Recognition of a helical site on a Chitinophaga DUF3253 protein by an antibody Fv

A lysine projects from the N-terminal helix of the DUF3253 domain-containing protein from Chitinophaga, offering a hydrocarbon stem and a charged tip among isoleucines, serines and glutamines. This helix and its surroundings formed the site for an antibody Fv. All structures and binding outcomes described here were computed, not measured.

Target sequence: MHQNSIISKQIISTVTQRGPDKSTCPSEIARMLFADNWRDYMQQVRDVAIDLQKKGLIIITQKGLPVDINDFKGPIRIKLQNKL

Starting Fv: VH: QVQLVQSGAEVKKPGSSVKVSCKASGGNFNVLENGWVRQAPGQGLEWVGSVFPILDETNYARKFQGRVTITADKSSNIAYMELTSLRFEDTAVYYCARISWVEPAGGGRITTSYLAVWGQGTTVTVSS VL: QSALTQPPSASGSPGQSVTISCTGTYNDNDLNYFVSWYQQHAGKVPKLMIFEVNKRPSGVPDRFSGSKSGNTASLTVSGLQAEDEADYYCSSLRISDYEYVFGGGTKLTVL

A model of the two together, with the target as the first chain:
Amino acid sequence: MHQNSIISKQIISTVTQRGPDKSTCPSEIARMLFADNWRDYMQQVRDVAIDLQKKGLIIITQKGLPVDINDFKGPIRIKLQNKL
Amino acid sequence: QVQLVQSGAEVKKPGSSVKVSCKASGGNFNVLENGWVRQAPGQGLEWVGSVFPILDETNYARKFQGRVTITADKSSNIAYMELTSLRFEDTAVYYCARISWVEPAGGGRITTSYLAVWGQGTTVTVSS
Amino acid sequence: QSALTQPPSASGSPGQSVTISCTGTYNDNDLNYFVSWYQQHAGKVPKLMIFEVNKRPSGVPDRFSGSKSGNTASLTVSGLQAEDEADYYCSSLRISDYEYVFGGGTKLTVL
């Protein structure tokens, strides 16, 4: 799906530019890409973030701590995976 | 500062292939999208496609589907565009460009994509 | 299919303002959320002038400005100078199929 591609590119570009100590969130990504319709895309952005974490590119956190991507609720942050 | 240096001019026969290289210096090659735009003589700009190296993702304009392959060599910071089954109308200057999704002079402020930096262009001439 | 339509030419005298239009002929939500503008002098590579509709990268004079209303984006060049003579292209990403769409270009002549 081309929307998933666009979402992935926006997430990766944003967290890379901000660095590993800063983050973004699904609403920020959705508002930029989908403007007035952004709420309808929040779950799709979260799903893309989960896929990017499975690929080892980002980490999803809540209140500064990594989430269990199989069992989380509520607002999340997305940040660059720490490089070793 | 990102700089893009492309391979030299090519003269090709119809039905053959061309592979244009684009070497990037500066910036983080793997996390920047590499796009390709062409311009036939006296004509406007036309999108060809792109590669996003860290995502291993390519996108090709519908017009070029089946004839174009865009790749990236992460170890050398070189992107390639290969166009096959060349026709006379493929004669153009081929530009590589770096696509950005964040503001040029910001601390990662989100923006929509734009073609931030352009290579010098590679003239491909298709003649018999 | 989404397209971006520009007038083929525009002109003005030094010191005047010229506006170049870029009109989407299809789905607004698919094409025209975020227009960028590129300047190309004869024989030169294109240069980014405007991104995200109305933002200028560093080094672009503030006499270049952008706006959007409905399906039409505009590039305005105020205080027109001889070096502004060039071709100008608008562009937008078509989200549905991930293609960058370029307008046909506008040749700006300084009289």

Numbering is sequential along each chain. Binder residues are marked HC or LC, for heavy or light chain, and unmarked residues belong to the target. Each variant was compared with the template, the best design up to that point.

In the starting model, HC Glu33 formed a salt bridge with Lys9, while HC Asn59 and LC Tyr98 hydrogen-bonded to the same lysine. HC Phe52, HC Leu55 and HC Trp101 lay against it as well. CDR-H3 stretched toward Gln17, Arg18 and Met32, and CDR-L3 covered Ile6.

For HC W101I, the predicted binding outlook was negative. The CDR-H3 tryptophan had spanned Ile6, Lys9, Gln10 and Ser13, with a backbone hydrogen bond to Gln10. Isoleucine reached only Lys9 and Ser13, its backbone bonded to Gln17 instead, and the Fv shifted. A compact aliphatic group apparently could not cover this stretch of helix.

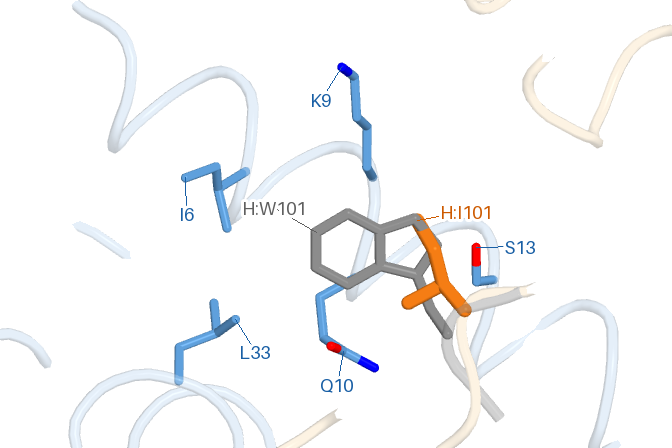
HC W101I beside Ile6, Lys9, Gln10 and Ser13, with the old side chain gray, the new one orange and target residues blue. The close-ups each come from a single predicted structure, whose polar contacts are dashed; a bond that most other predictions lack is treated as absent in the text.

For the HC E33Y variant, predicted binding deteriorated sharply. The CDR-H1 glutamate had paired with Lys9, and with tyrosine in its place no reliable binding arrangement emerged. Lost charge, added bulk or both could have been responsible.

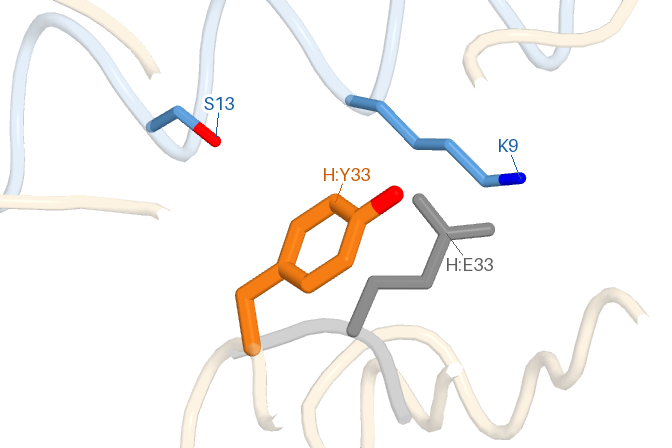
HC E33Y with target Lys9 and Ser13.

Bearing HC F52L, the Fv was expected to bind less strongly. The CDR-H2 phenylalanine had bridged Lys9 and Ile12, whereas leucine met only Lys9. The Fv moved, and HC Leu55 picked up Ile12 as HC Val31 released it. The broad ring seemed better suited to covering neighboring helical turns.

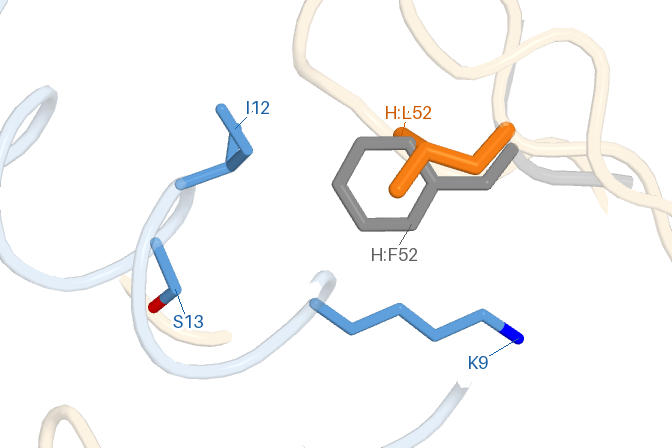
HC F52L with target Lys9, Ile12 and Ser13.

The prediction for LC F34P was that binding held steady. Phenylalanine in CDR-L1 had rested against Met32, and proline made no lasting contact, suggesting that this hydrophobic pairing was dispensable. The template was retained.

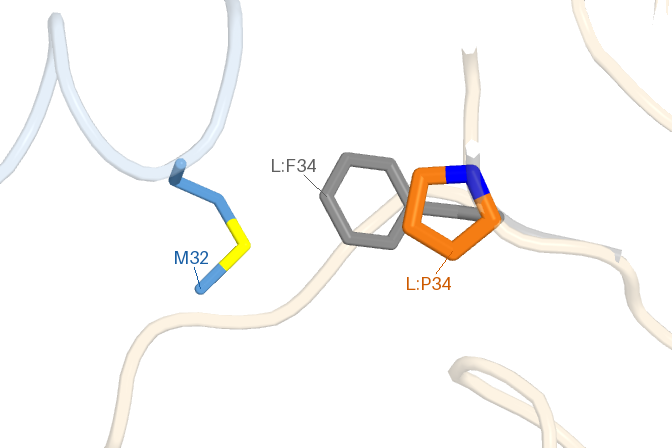
LC F34P with target Met32.

The HC E33I variant performed far worse than the template in the calculations. Isoleucine still touched Lys9 but could not form the salt bridge. The Fv shifted, and HC Trp101 lost Ile6 and Gln10. Taken with the tyrosine result, this pointed to a need for the carboxylate, which nonpolar contact did not replace.

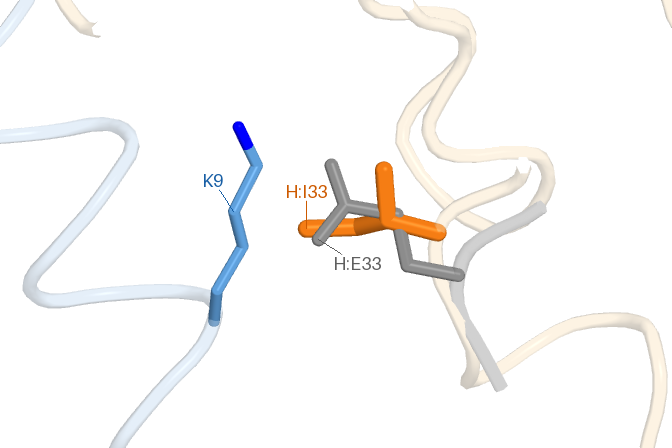
HC E33I with target Lys9.

LC F34I was predicted to impair binding. Like proline, isoleucine lost Met32, so that loss alone did not explain the result. Here the Fv also moved, breaking the CDR-H3 backbone bonds to Gln10 and Arg18 while forming others. The cost may have come from this rearrangement, though its cause was unclear.

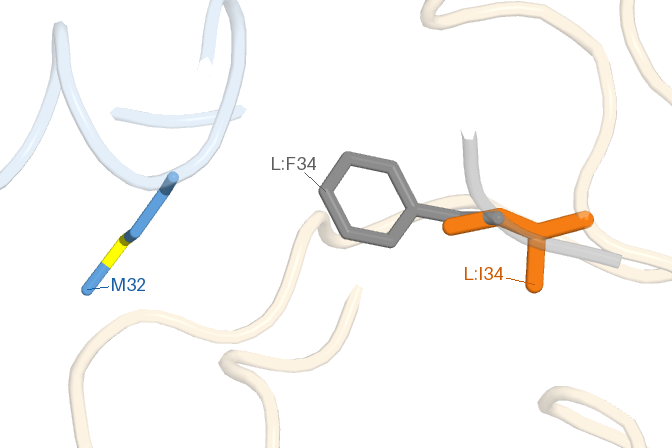
LC F34I with target Met32.

For LC Y98V, the computed outlook was positive. The CDR-L3 tyrosine had contacted His2, Ile6 and Lys9 and hydrogen-bonded to the lysine, while valine kept only Ile6. HC Asn59 gained a bond to Ser5 and HC Glu103 a backbone bond to Gln17, although contacts with Arg18, Glu28 and Met32 were lost. The smaller residue may have let the heavy chain settle more favorably along the helix. This variant became the template.

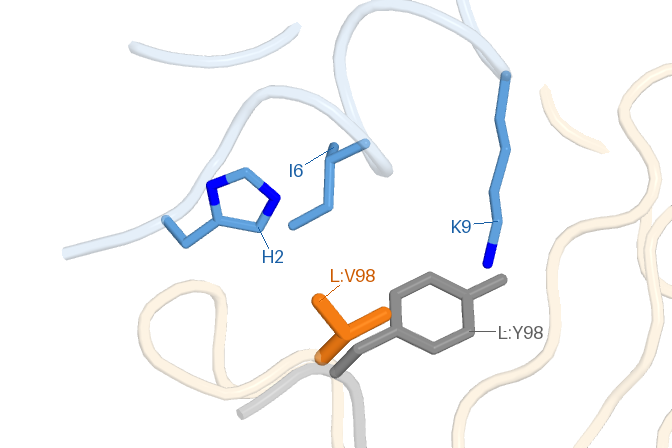
LC Y98V with target His2, Ile6 and Lys9.

For the HC L55V variant, modelled binding fell steeply. The CDR-H2 leucine had nestled against Ser8, Lys9 and Ile12, but valine merely grazed Leu52, Lys55 and Leu57. In the displaced complex, HC Trp101 also lost Gln10. The shorter side chain probably could not reach the helix.

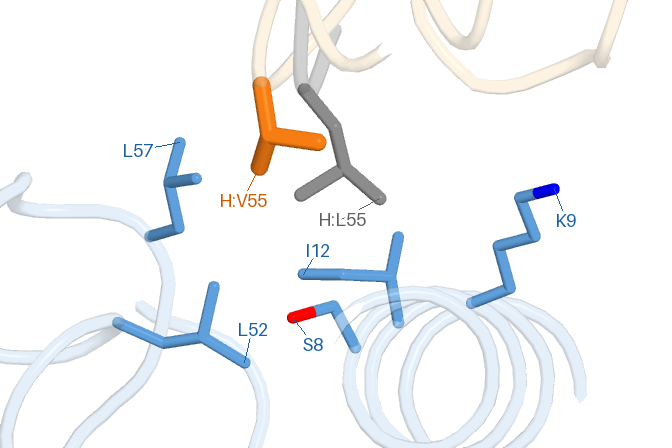
HC L55V with target Ser8, Lys9, Ile12, Leu52 and Leu57.

Bearing HC R109V, the Fv was predicted to bind with much the same strength. Valine made firmer contact with Met32 than the CDR-H3 arginine had, while the bond from HC Asn59 to Ser5 disappeared. With no net benefit, the mutation was not kept.

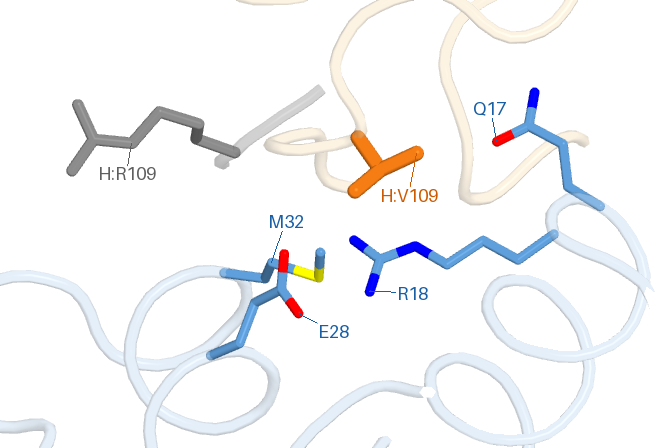
HC R109V with target Gln17, Arg18, Glu28 and Met32.

The prediction for HC L55E was that binding deteriorated. Glutamate retained Ile12, hydrogen-bonded to Ser8 and formed a salt bridge with target Lys55, but gave up leucine's contact with Lys9. The new polar bonds apparently did not repay the loss of a well-fitted hydrophobic group, perhaps because a carboxylate is costly to strip of water.

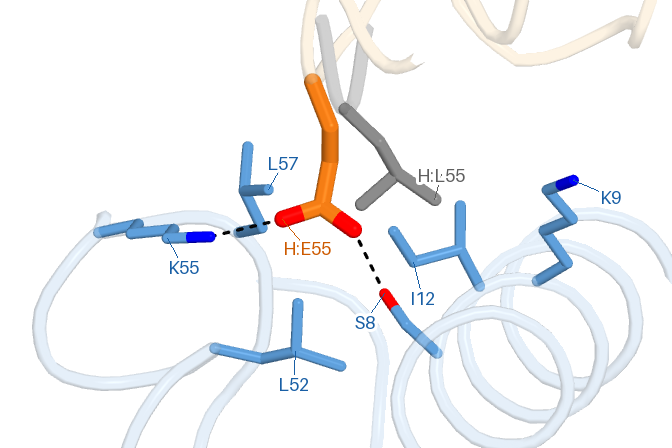
HC L55E with target Ser8, Lys9, Ile12 and Lys55.

The HC I54V variant performed on par with the template in the models. Isoleucine in CDR-H2 had leaned on target Leu57, whereas valine only brushed it, along with Ile12 and Leu84. This peripheral contact seemed to contribute little, and the template stood.

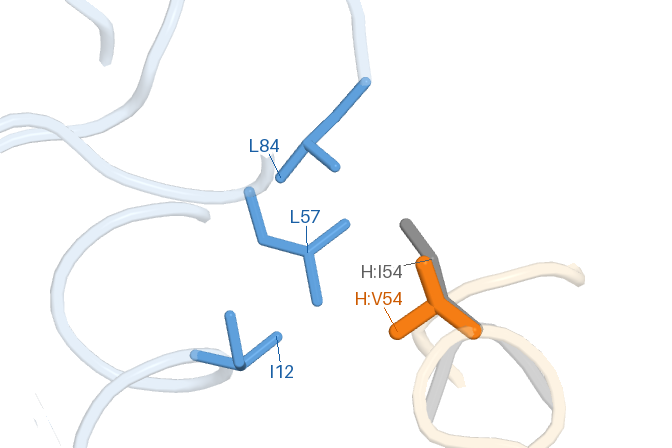
HC I54V with target Ile12, Leu57 and Leu84.

HC W101Q was predicted to impair binding severely. In this template the tryptophan reached Leu33 as well as the N-terminal helix, but glutamine held no stable contact. Neighboring HC Val102 and HC Glu103 also let go of the helix, suggesting that the indole anchored this part of the loop.

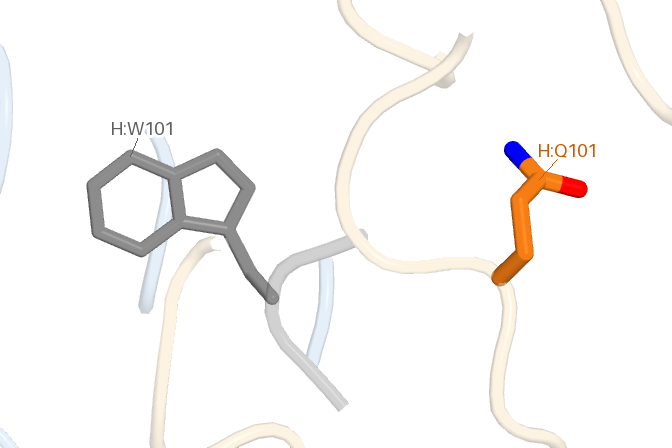
HC W101Q, with no target residue near enough to be drawn.

For HC E57D, the predicted outlook was positive. Aspartate preserved the hydrogen bond from this CDR-H2 position to Ser5 while shedding glutamate's additional packing against it. No new contact explained the gain, although a shorter side chain may lose less freedom on forming the same bond. The mutation joined LC Y98V in the template.

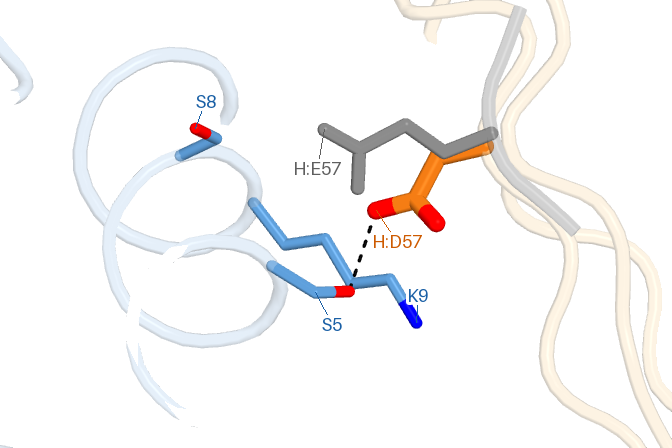
HC E57D with target Ser5, Ser8 and Lys9.

For the HC G108F variant, computed binding deteriorated. In the current template, this CDR-H3 glycine again bonded to Arg18 through its backbone, whereas phenylalanine found no steady partner. HC Trp101 lost Gln10, and new salt bridges to Lys9 and Arg18 did not compensate. The loop may have depended on glycine's conformational freedom.

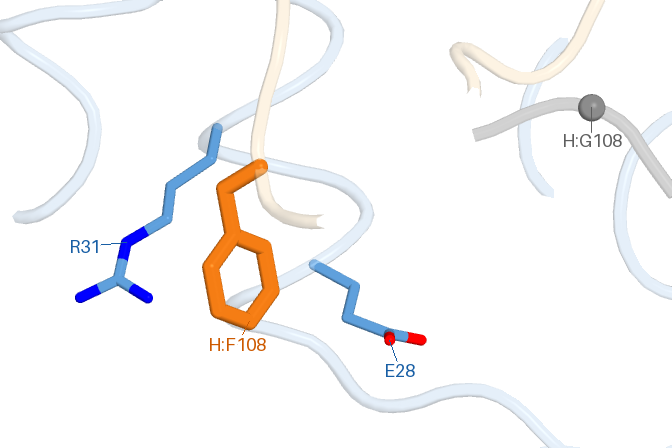
HC G108F with target Glu28 and Arg31.

Bearing LC D28S, the Fv was expected to bind about as strongly as before. The CDR-L1 aspartate had only skimmed Asn37, in a target loop, and serine made no persistent contact. Little seemed at stake here, and the mutation was not adopted.

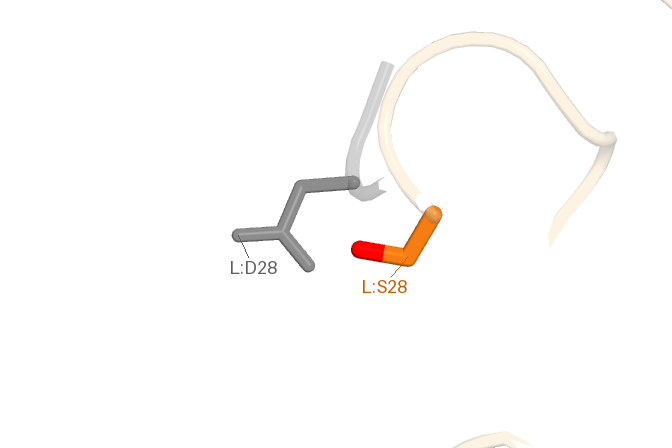
LC D28S, with no target residue near enough to be drawn.

The prediction for HC W101F was that binding weakened. Phenylalanine still lay against Ile6, Lys9 and Gln10, but lacked tryptophan's reach to Ser13 and Leu33 and its backbone bond to Gln10. Like isoleucine, it was a partial substitute, which suggested that the full breadth of the indole mattered.

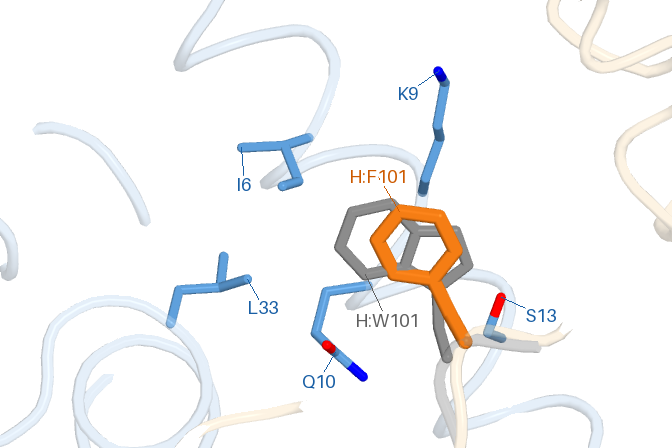
HC W101F with target Ile6, Lys9, Gln10, Ser13 and Leu33.

The HC L55Y variant performed far worse than the template in the calculations. Tyrosine abandoned Ser8, Lys9 and Ile12 for Asn4 and Ser5, and hydrogen-bonded to Asp51. The Fv shifted, pulling HC Phe52 off Ile12. The ring was probably too large for a space in which valine had seemed too short.

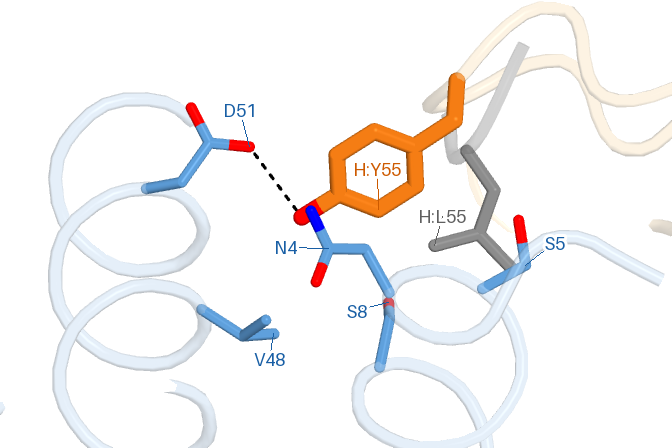
HC L55Y with target Asn4, Ser5, Ser8 and Asp51.

HC T111L was predicted to impair binding greatly. The CDR-H3 threonine had lightly touched Gln10 and Met32. Leucine pressed against Leu33 and made a backbone bond with Met32, but HC Trp101 lost its bond to Gln10, and HC Val102 left Ser13 and Gln17. These local gains apparently came at the expense of the loop's hold on the N-terminal helix.

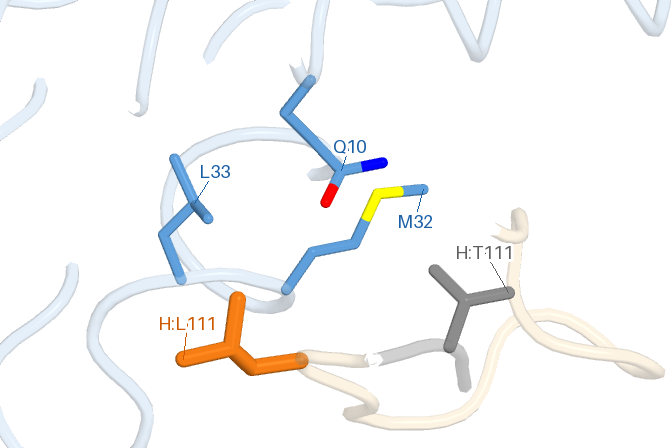
HC T111L with target Gln10, Met32 and Leu33.

The best design carried LC Y98V+HC E57D. Its interface was modelled with confidence, and it was predicted to bind far better than the starting Fv.

Final Fv: VH: QVQLVQSGAEVKKPGSSVKVSCKASGGNFNVLENGWVRQAPGQGLEWVGSVFPILDDTNYARKFQGRVTITADKSSNIAYMELTSLRFEDTAVYYCARISWVEPAGGGRITTSYLAVWGQGTTVTVSS VL: QSALTQPPSASGSPGQSVTISCTGTYNDNDLNYFVSWYQQHAGKVPKLMIFEVNKRPSGVPDRFSGSKSGNTASLTVSGLQAEDEADYYCSSLRISDVEYVFGGGTKLTVL

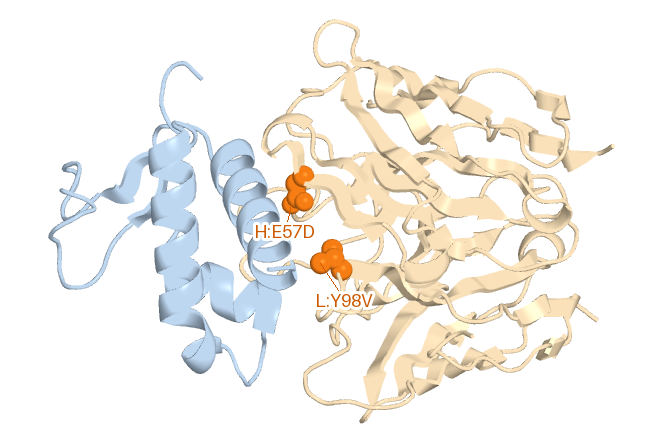
The final complex, with the target pale blue, the binder pale orange and the side chains changed by LC Y98V+HC E57D as orange spheres.

The predictions favored a binder built around Lys9 and the helical face that carries it. They called for glutamate at HC 33 to meet the charge, phenylalanine at HC 52 across Lys9 and Ile12, leucine at HC 55 against Ser8, Lys9 and Ile12, and tryptophan at HC 101 along the helix from Ile6 to Ser13. Near the start of the helix, smaller side chains were preferred: valine at LC 98 beside His2 and Ile6, and aspartate at HC 57 bonded to Ser5. HC 54, HC 109 and LC 28 tolerated the substitutions tried, while LC 34 accepted proline but not isoleucine.

The models disfavored removing the countercharge to Lys9, shrinking either central aromatic, changing the size or polarity of HC Leu55, and adding bulk at HC 108 or HC 111. New polar bonds at the margins did not make up for a disturbed fit along the central helix.